Target, a molybdopterin dinucleotide-binding domain-containing protein from Archaeoglobales: MKFGKFIKRVTIEVIVARNSHQGEAAENKFSDEFLQNSAVLYLHPDYAKEMGFKEGDVVELESDEKTIRVKVAYSDTAPEKGGLMPNSIFSNYFVEGNMKKFEAAISPSTGDVTKVEEILLSDTK

Starting design, a 68-residue minibinder: SMAMELKTIVLTLADQYRAADRRLRRTSSRKEAAMARYIMRQLEIVGDIFAEMLEEEEAKEAARNGLN

Here is the predicted structure of the unmutated complex.
């Protein structure tokens, strides 16, 4: 089935990058656009090509009934068989506290990158 | 381009398939589960038609562009 590659459930481990610049986050002086740029998934180029993802593609990450859409970017420092996300409101949607990784199903998407506002609103009630 | 349009269609069908799959995984209703399975089956049938068309169109574009 040619459709199979578009609907195959692929699960990856996503590592949440450590952010040594905690003062910037605490001061919160960045614009919404700057914060929005953290909606990114870094993939090693070889692994991204194996999965069929190119830089700039939007992908959906699903974990524990939560979903977000993020943009793919290539990074040679990303895991060979996983992904890397900045520590942000987007990665913290899936994990909190000292957790540094999570498993997520990754899928191609036609949707727009998830907006910061969508995450903030989903935390109500 | 024709290939971009077909890819948008295929990805839209895939989004709908995943939505139905999520409903299937979450439901305790036999009626809702049967409906989700039916929808997923129909999306597989239609999706495969468009995915075949997309693959053919991508091959034509690659051949014209000399990408090998």
């Amino acid at each position: 089935m040619k459709f199979g590659k578009f609907i195959k459930r692929v699960t990856i481990e996503v590592i949440v990058a450590r952010n040594s610049h905690q003062g910037e986050a605490a001061e919160n002086k960045f614009s919404d656009e700057f914060l929005q740029n953290s909606a990114v998934l870094y993939l090693h180029p070889d692994y991204a090509k194996e999965m069929g993802f190119k830089e700039g593609d939007v992908v959906e990450l699903e974990s524990d009934e939560k979903t977000i859409r993020v943009k793919v970017a290539y990074s040679d420092t990303a895991p060979e068989k996983g992904g890397l996300m900045p520590n942000s409101i987007f990665s913290n949607y899936f994990v909190e506290g000292n957790m540094k990784k999570f498993e997520a199903a990754i899928s191609p998407s036609t949707g727009d990158v998830t907006k910061v506002e969508e995450i903030l609103l989903s935390d109500t009630k | 381009s024709m290939a971009m349009e077909l890819k948008t269609i295929v990805l839209t069908l895939a989004d709908q398939y995943r939505a139905a799959d999520r409903r299937l995984r979450r439901t305790s209703s036999r009626k809702e589960a049967a409906m989700a399975r039916y929808i997923m089956r129909q999306l597989e049938i239609v999706g495969d038609i468009f995915a075949e068309m997309l693959e053919e169109e991508e091959a034509k574009e690659a051949a014209r562009n000399g990408l090998n």

The site combines the target's N-terminal stretch, including Met1, Lys2, Phe3, Phe6 and Ile7, with a polar surface running from Glu60 to Glu65 and a segment from Ser107 to Thr110. The binder's first helix lays Val10, Leu11, Leu13 and Ala14 against the phenylalanines, then presents a row of arginines to the glutamates. Its second helix runs alongside the target's first three residues.

All structures and outcomes here come from computation, and none has been measured. Each variant edits the incumbent, the best binder so far, and is compared with it.

## Variant 1: A14F+E44G

Bearing A14F+E44G, the binder is predicted to bind much less strongly. In the incumbent, Ala14 rests against target Phe3 and Phe6, and Glu44 against target Met1. The variant has no reliable placement. A phenyl ring may crowd the first spot and glycine may loosen the second helix, but the effects cannot be separated.

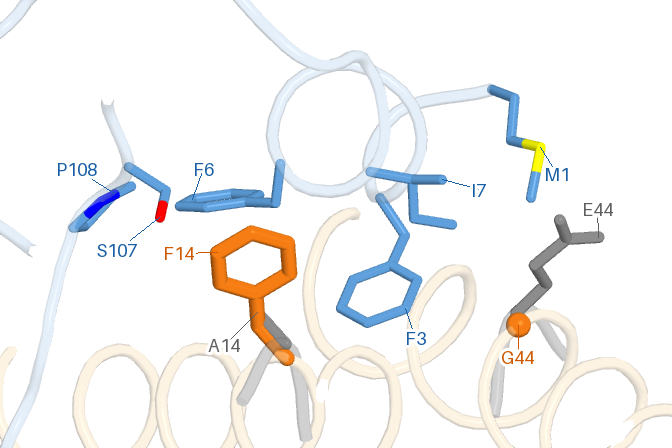
A14F+E44G near target Met1, Phe3 and Phe6, with old side chains gray, new ones orange and target residues blue. Only one of the repeated predictions is pictured each time, with dashes for its possible hydrogen bonds; only those that persist from model to model count as bonds in the text.

## Variant 2: R18E+L54M

After R18E+L54M, predicted affinity is far lower. Binder Arg18 forms a salt bridge with target Glu60 and hydrogen bonds to the backbone of target Phe6 and Pro108, while binder Leu54 only grazes Phe6. No dependable complex emerges. Repulsion between the new glutamate and Glu60 is plausible, though methionine may contribute.

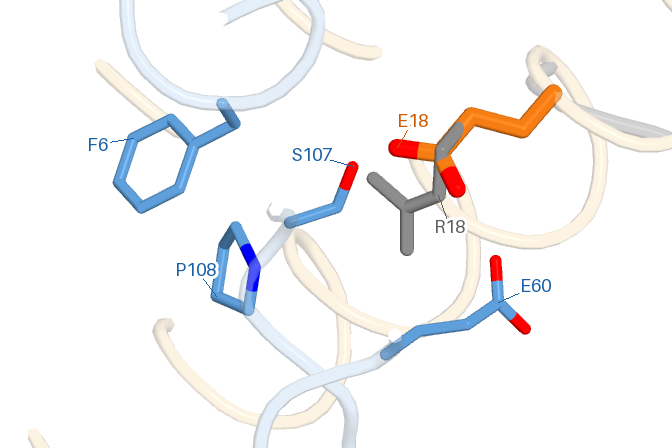
R18E laid onto the earlier pose, beside target Phe6, Glu60, Ser107 and Pro108.

## Variant 3: R18Q

If R18Q were made, predicted binding would be essentially untouched. Glutamine gives up the arginine's contacts and hydrogen bonds to the backbone of target Ile7. Binder Leu11 leaves target Pro108, while binder Arg26 gains a salt bridge to target Glu62. The gains may offset the losses, and the incumbent stays.

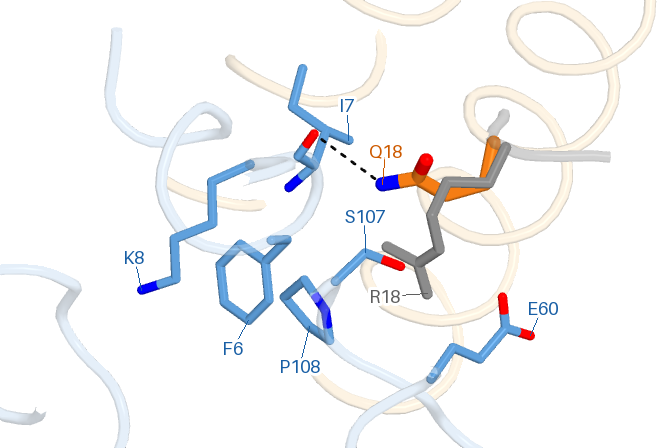
R18Q beside target Ile7, Glu60 and Pro108.

## Variant 4: A14V+R18E

With A14V+R18E, the binder is expected to bind far more weakly. Ala14's snug spot by the target's phenylalanines receives a branched side chain, and position 18 again brings an acid toward target Glu60. Either could be responsible, and the model offers no trustworthy arrangement to inspect.

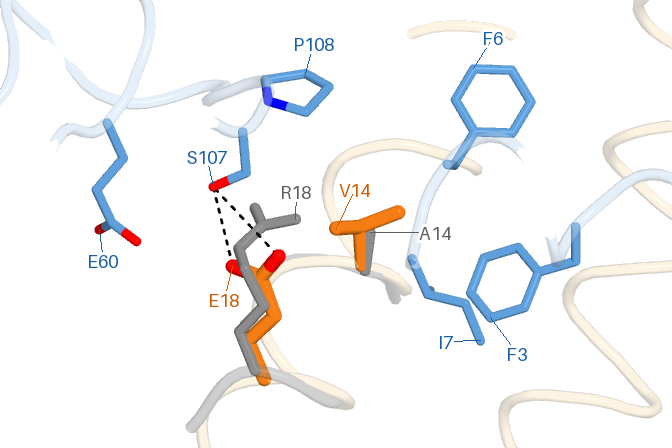
A14V+R18E near target Phe3, Phe6 and Glu60.

## Variant 5: A51S

After A51S, computed affinity is about the same. Serine, on the second helix, lies against target Lys2 and Phe3 just as alanine does. The position seems to accept a small polar group without profiting from it, so Ala51 remains.

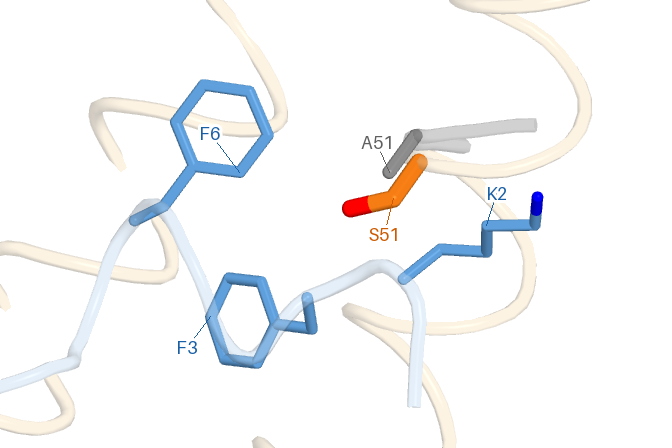
A51S beside target Lys2, Phe3 and Phe6.

## Variant 6: A14I

If A14I were made, predicted binding would be severely compromised. The alanine's fit against target Phe3 and Phe6 gives way to a complex that cannot be modelled with confidence. This edit isolates position 14. Isoleucine is hydrophobic, so size and branching are the likely problems, consistent with the phenylalanine and valine variants.

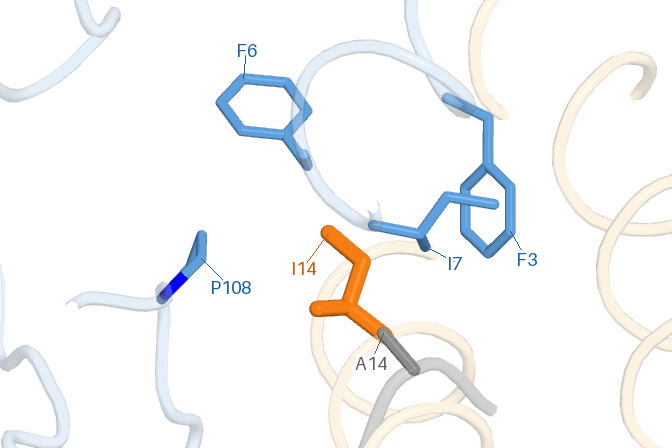
A14I among target Phe3, Phe6, Ile7 and Pro108.

## Variant 7: R26Y

Bearing R26Y, the binder is predicted to bind more strongly, and this variant becomes the incumbent. Arg26, late in the first helix, leans on target Glu65 and hydrogen bonds to its backbone. Tyrosine keeps the packing but bonds to the backbone of target Asp64. Binder Arg18 loses its bond to target Phe6. A rigid ring with a polar tip may suit this loop better than a flexible cation.

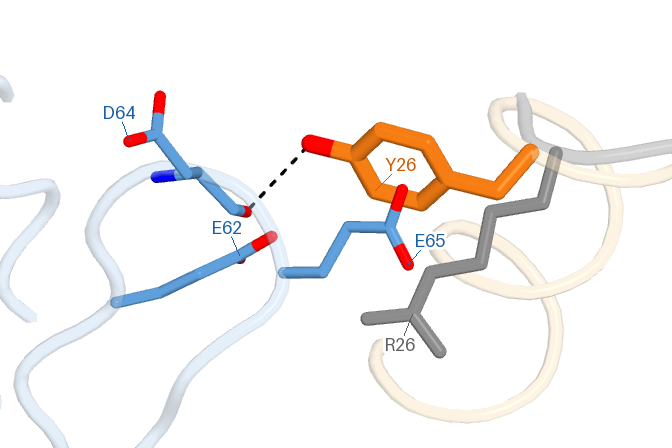
R26Y beside target Glu62, Asp64 and Glu65.

## Variant 8: R30K

After R30K, modelled affinity is much the same. Neither residue at this position on the second helix makes lasting contact with the target. The charge is also conserved, so little change is unsurprising. Arg30 stays.

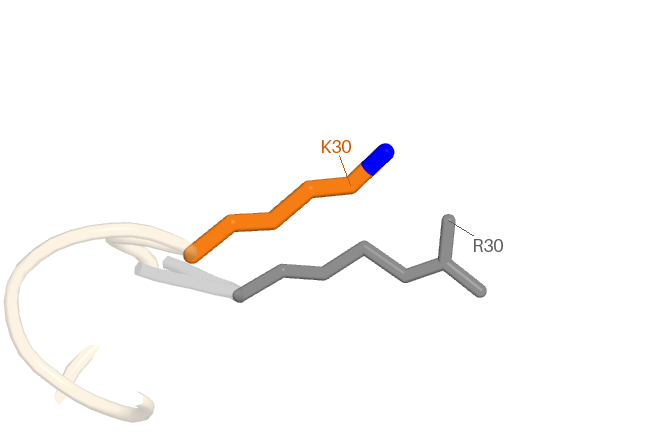
R30K, with no target residue near enough to draw.

## Variant 9: D48E

If D48E were made, binding would probably improve, according to the prediction. Binder Asp48 lies against target Met1 and hydrogen bonds to the backbone of target Lys2 and Phe3. Glutamate preserves all this and adds packing on Lys2, presumably helped by its extra methylene. The incumbent now carries R26Y+D48E.

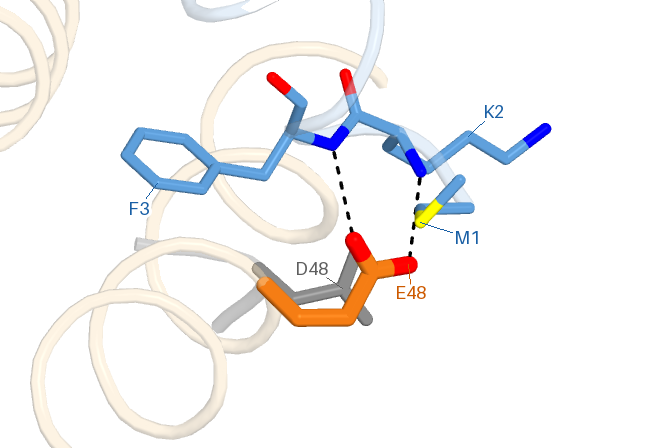
D48E beside target Met1, Lys2 and Phe3.

## Variant 10: T8D

With T8D, the binder's predicted strength is about unchanged. Thr8, early in the first helix, only brushes target Thr110, whereas aspartate hydrogen bonds to it. A bond at the rim may be worth little because water is an equally good partner. The edit is not kept.

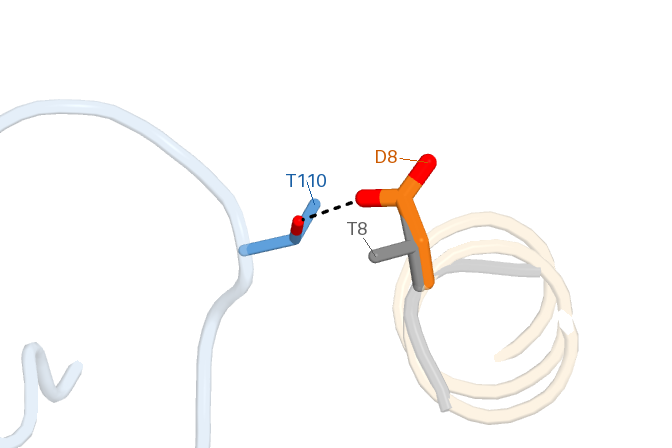
T8D beside target Thr110.

## Variant 11: D15Y

After D15Y, expected affinity stays roughly level. In the incumbent, binder Asp15 sits near the like-charged target Glu60. Tyrosine removes that pairing but scarcely reaches Glu60, which suggests that the repulsion costs little. Asp15 is retained.

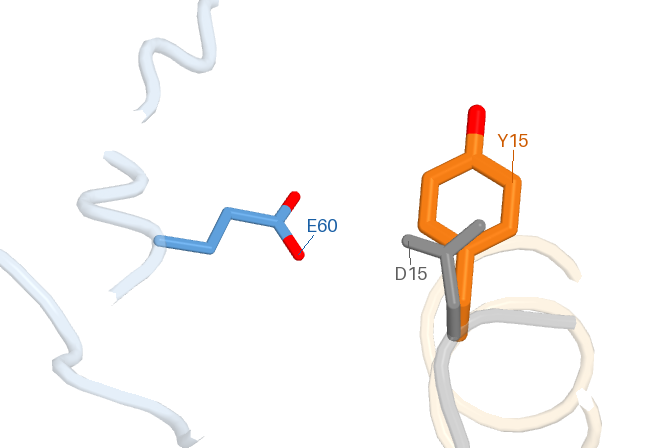
D15Y beside target Glu60.

## Variant 12: R18Q

If R18Q were made in the present incumbent, predicted binding would suffer. Arginine's salt bridge to target Glu60, packing on Ser107 and backbone bond to Pro108 give way to glancing contacts. Binder Leu11 and Arg22 also lose packing, although Arg25 and Tyr26 gain contacts. Earlier this edit was neutral, perhaps because Arg26 supplied a compensating salt bridge that Tyr26 cannot. The incumbent holds.

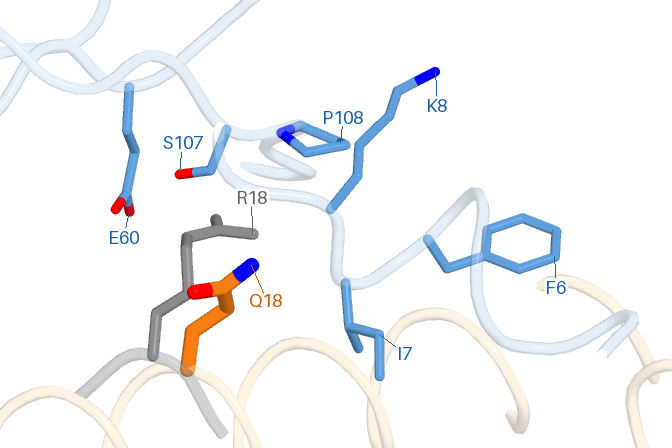
R18Q near target Ile7, Glu60, Ser107 and Pro108.

## Variant 13: L13E

Bearing L13E, the binder is predicted to bind far less strongly. Binder Leu13 packs against target Phe3, and with glutamate in its place no convincing complex is found. The likely cost is the loss of a hydrophobic partner for the ring, together with a charge partly shielded from water.

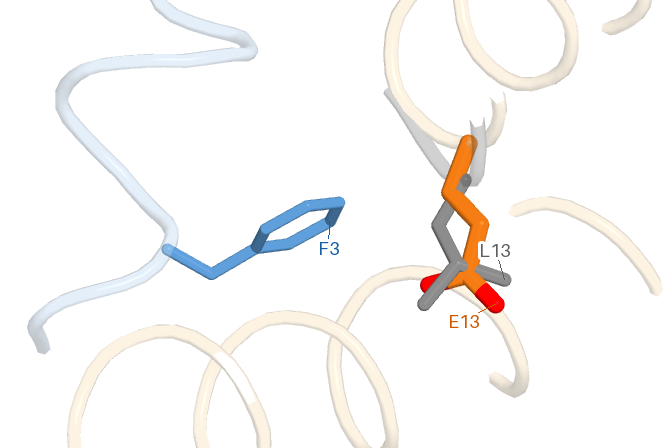
L13E laid onto the earlier pose, beside target Phe3.

## Variant 14: V10Y+E52D

After V10Y+E52D, computed affinity drops sharply. In the incumbent, Val10 nestles against target Phe3 and Phe6, and Glu52 touches target Lys2. The variant's position on the target is uncertain. Tyrosine may be too large, but the shorter acid is not tested separately.

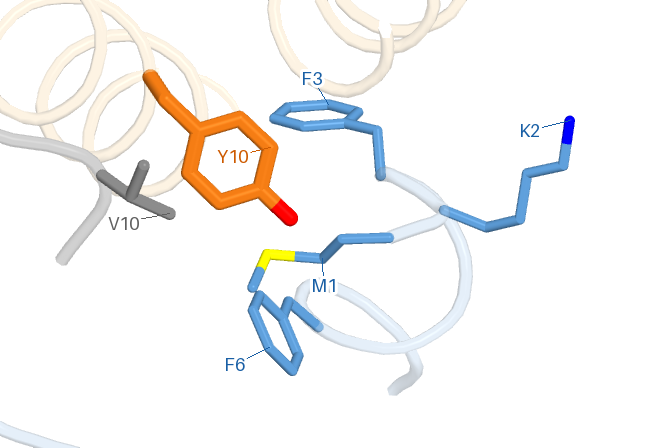
V10Y among target Met1, Lys2, Phe3 and Phe6.

## Variant 15: L13K+E55R

If L13K+E55R were made, predicted binding would be much weaker. Binder Lys13 still touches target Phe3, but again puts a charge beside the ring. Binder Glu55's salt bridge to target Lys2 disappears, and the arginine rests on target Met1, which binder Glu48 no longer packs against. Binder Arg22 loses its bridge to target Glu62. New hydrogen bonds from binder Asp15 and Arg18 apparently cannot compensate, and either edit may be to blame.

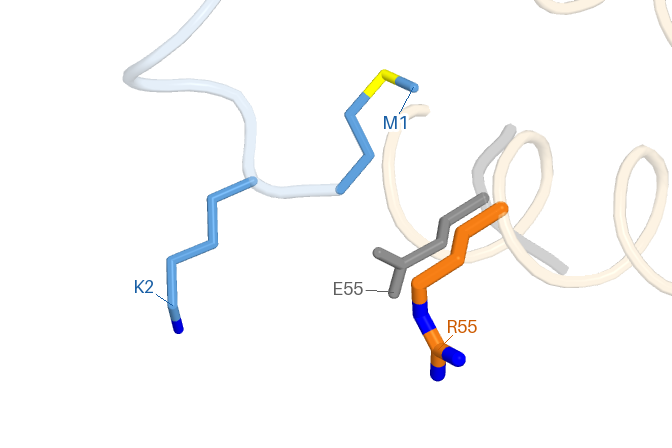
E55R beside target Met1 and Lys2.

## Variant 16: G47H+L54A

With G47H+L54A, the binder is expected to bind much less strongly. On the second helix, Gly47 and Leu54 make only faint contact with target Phe3 and Phe6, respectively, yet the variant has no credible docking. Those contacts hardly explain the result. Histidine might lack room, or alanine might weaken the binder's own core.

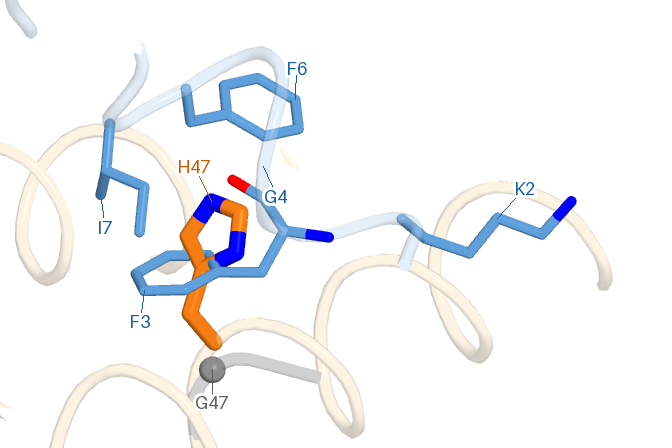
G47H laid onto the earlier pose, near target Phe3, Gly4 and Phe6.

## Variant 17: R18K+E44L

After R18K+E44L, predicted affinity is higher, and both edits enter the incumbent. Lysine keeps the arginine's links to target Glu60, Ser107 and Pro108, adding a hydrogen bond to Ser107 and contact with target Arg9. Binder Glu44, which by now only skims target Phe3 and Ile7, becomes a leucine packed on Met1 and Phe3. Binder Leu11 and Asp15 also engage target Ser109, and binder Asp21 pairs with Arg9. Both substitutions look chemically apt, but neither can be credited alone.

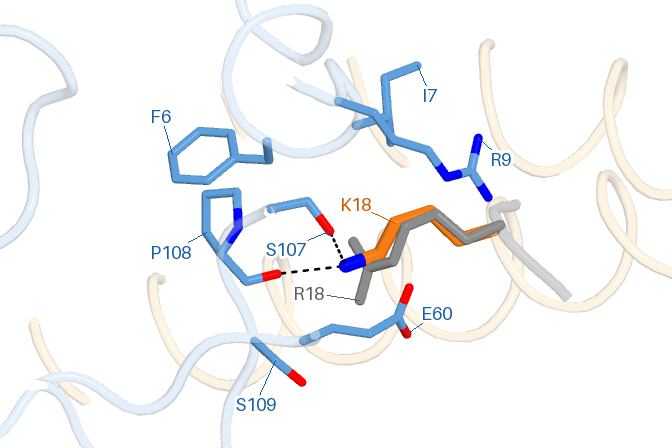
R18K among target Arg9, Glu60, Ser107 and Pro108.

## Variant 18: T8D+M53L

If T8D+M53L were made, modelled binding would be compromised. Binder Asp8 again turns a faint touch on target Thr110 into a hydrogen bond, and position 53 has no persistent target contact before or after. The contacts do not account for the decline. T8D alone was neutral, which casts suspicion on M53L, but the background has also changed. Neither edit is kept.

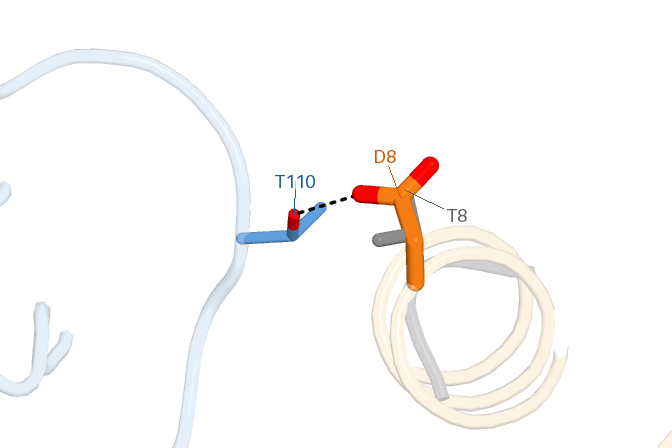
T8D beside target Thr110.

## Variant 19: K18A+R22F

Bearing K18A+R22F, the binder is predicted to bind far less strongly. Lys18's network is gone, as are binder Arg22's salt bridges to target Glu60 and Glu62, and neither replacement holds on to the target. The binder shifts: its Leu11 leaves target Pro108 through Thr110, and its Arg37 and Arg41 make new contacts. The two cations together probably help fix its orientation.

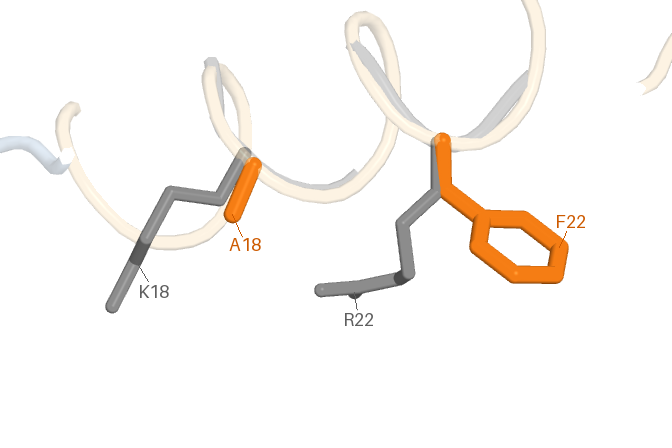
K18A+R22F with the old binder laid onto the new pose and no target residue near enough to draw.

## The resulting design

The overall best is variant 17, carrying R18K+R26Y+E44L+D48E. Its interface is confidently modelled, and it is predicted to bind far better than the starting design.

Final sequence: SMAMELKTIVLTLADQYKAADRRLRYTSSRKEAAMARYIMRQLLIVGEIFAEMLEEEEAKEAARNGLN

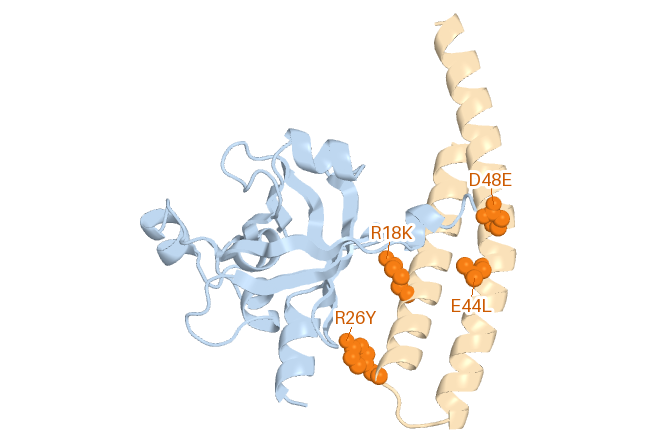
The final complex, with the target pale blue, the binder pale orange and side chains that differ from the start as orange spheres.

The predictions favor a close hydrophobic fit around target Phe3 and Phe6: a small alanine at binder position 14, surrounded by Val10, Leu11 and Leu13. They argue against bulk at 14 and charge at 13. Enlarging positions 10 or 47 also looks risky, though that evidence comes only from paired edits.

Facing target Glu60 and Glu62, they favor positive side chains at binder positions 18 and 22, with lysine at 18 in the best design. Glutamine there is tolerated only in the starting background, and both variants with glutamate fare poorly. At 26, tyrosine is preferred to arginine against the target's Asp64 and Glu65 loop.

Along the target's N-terminus, the favored binder has glutamate at 48 to bond to the backbone, leucine at 44 against Met1 and Phe3, a small residue at 51, and Glu55 paired with Lys2. An extra hydrogen bond at the rim, as from position 8, brings no predicted gain.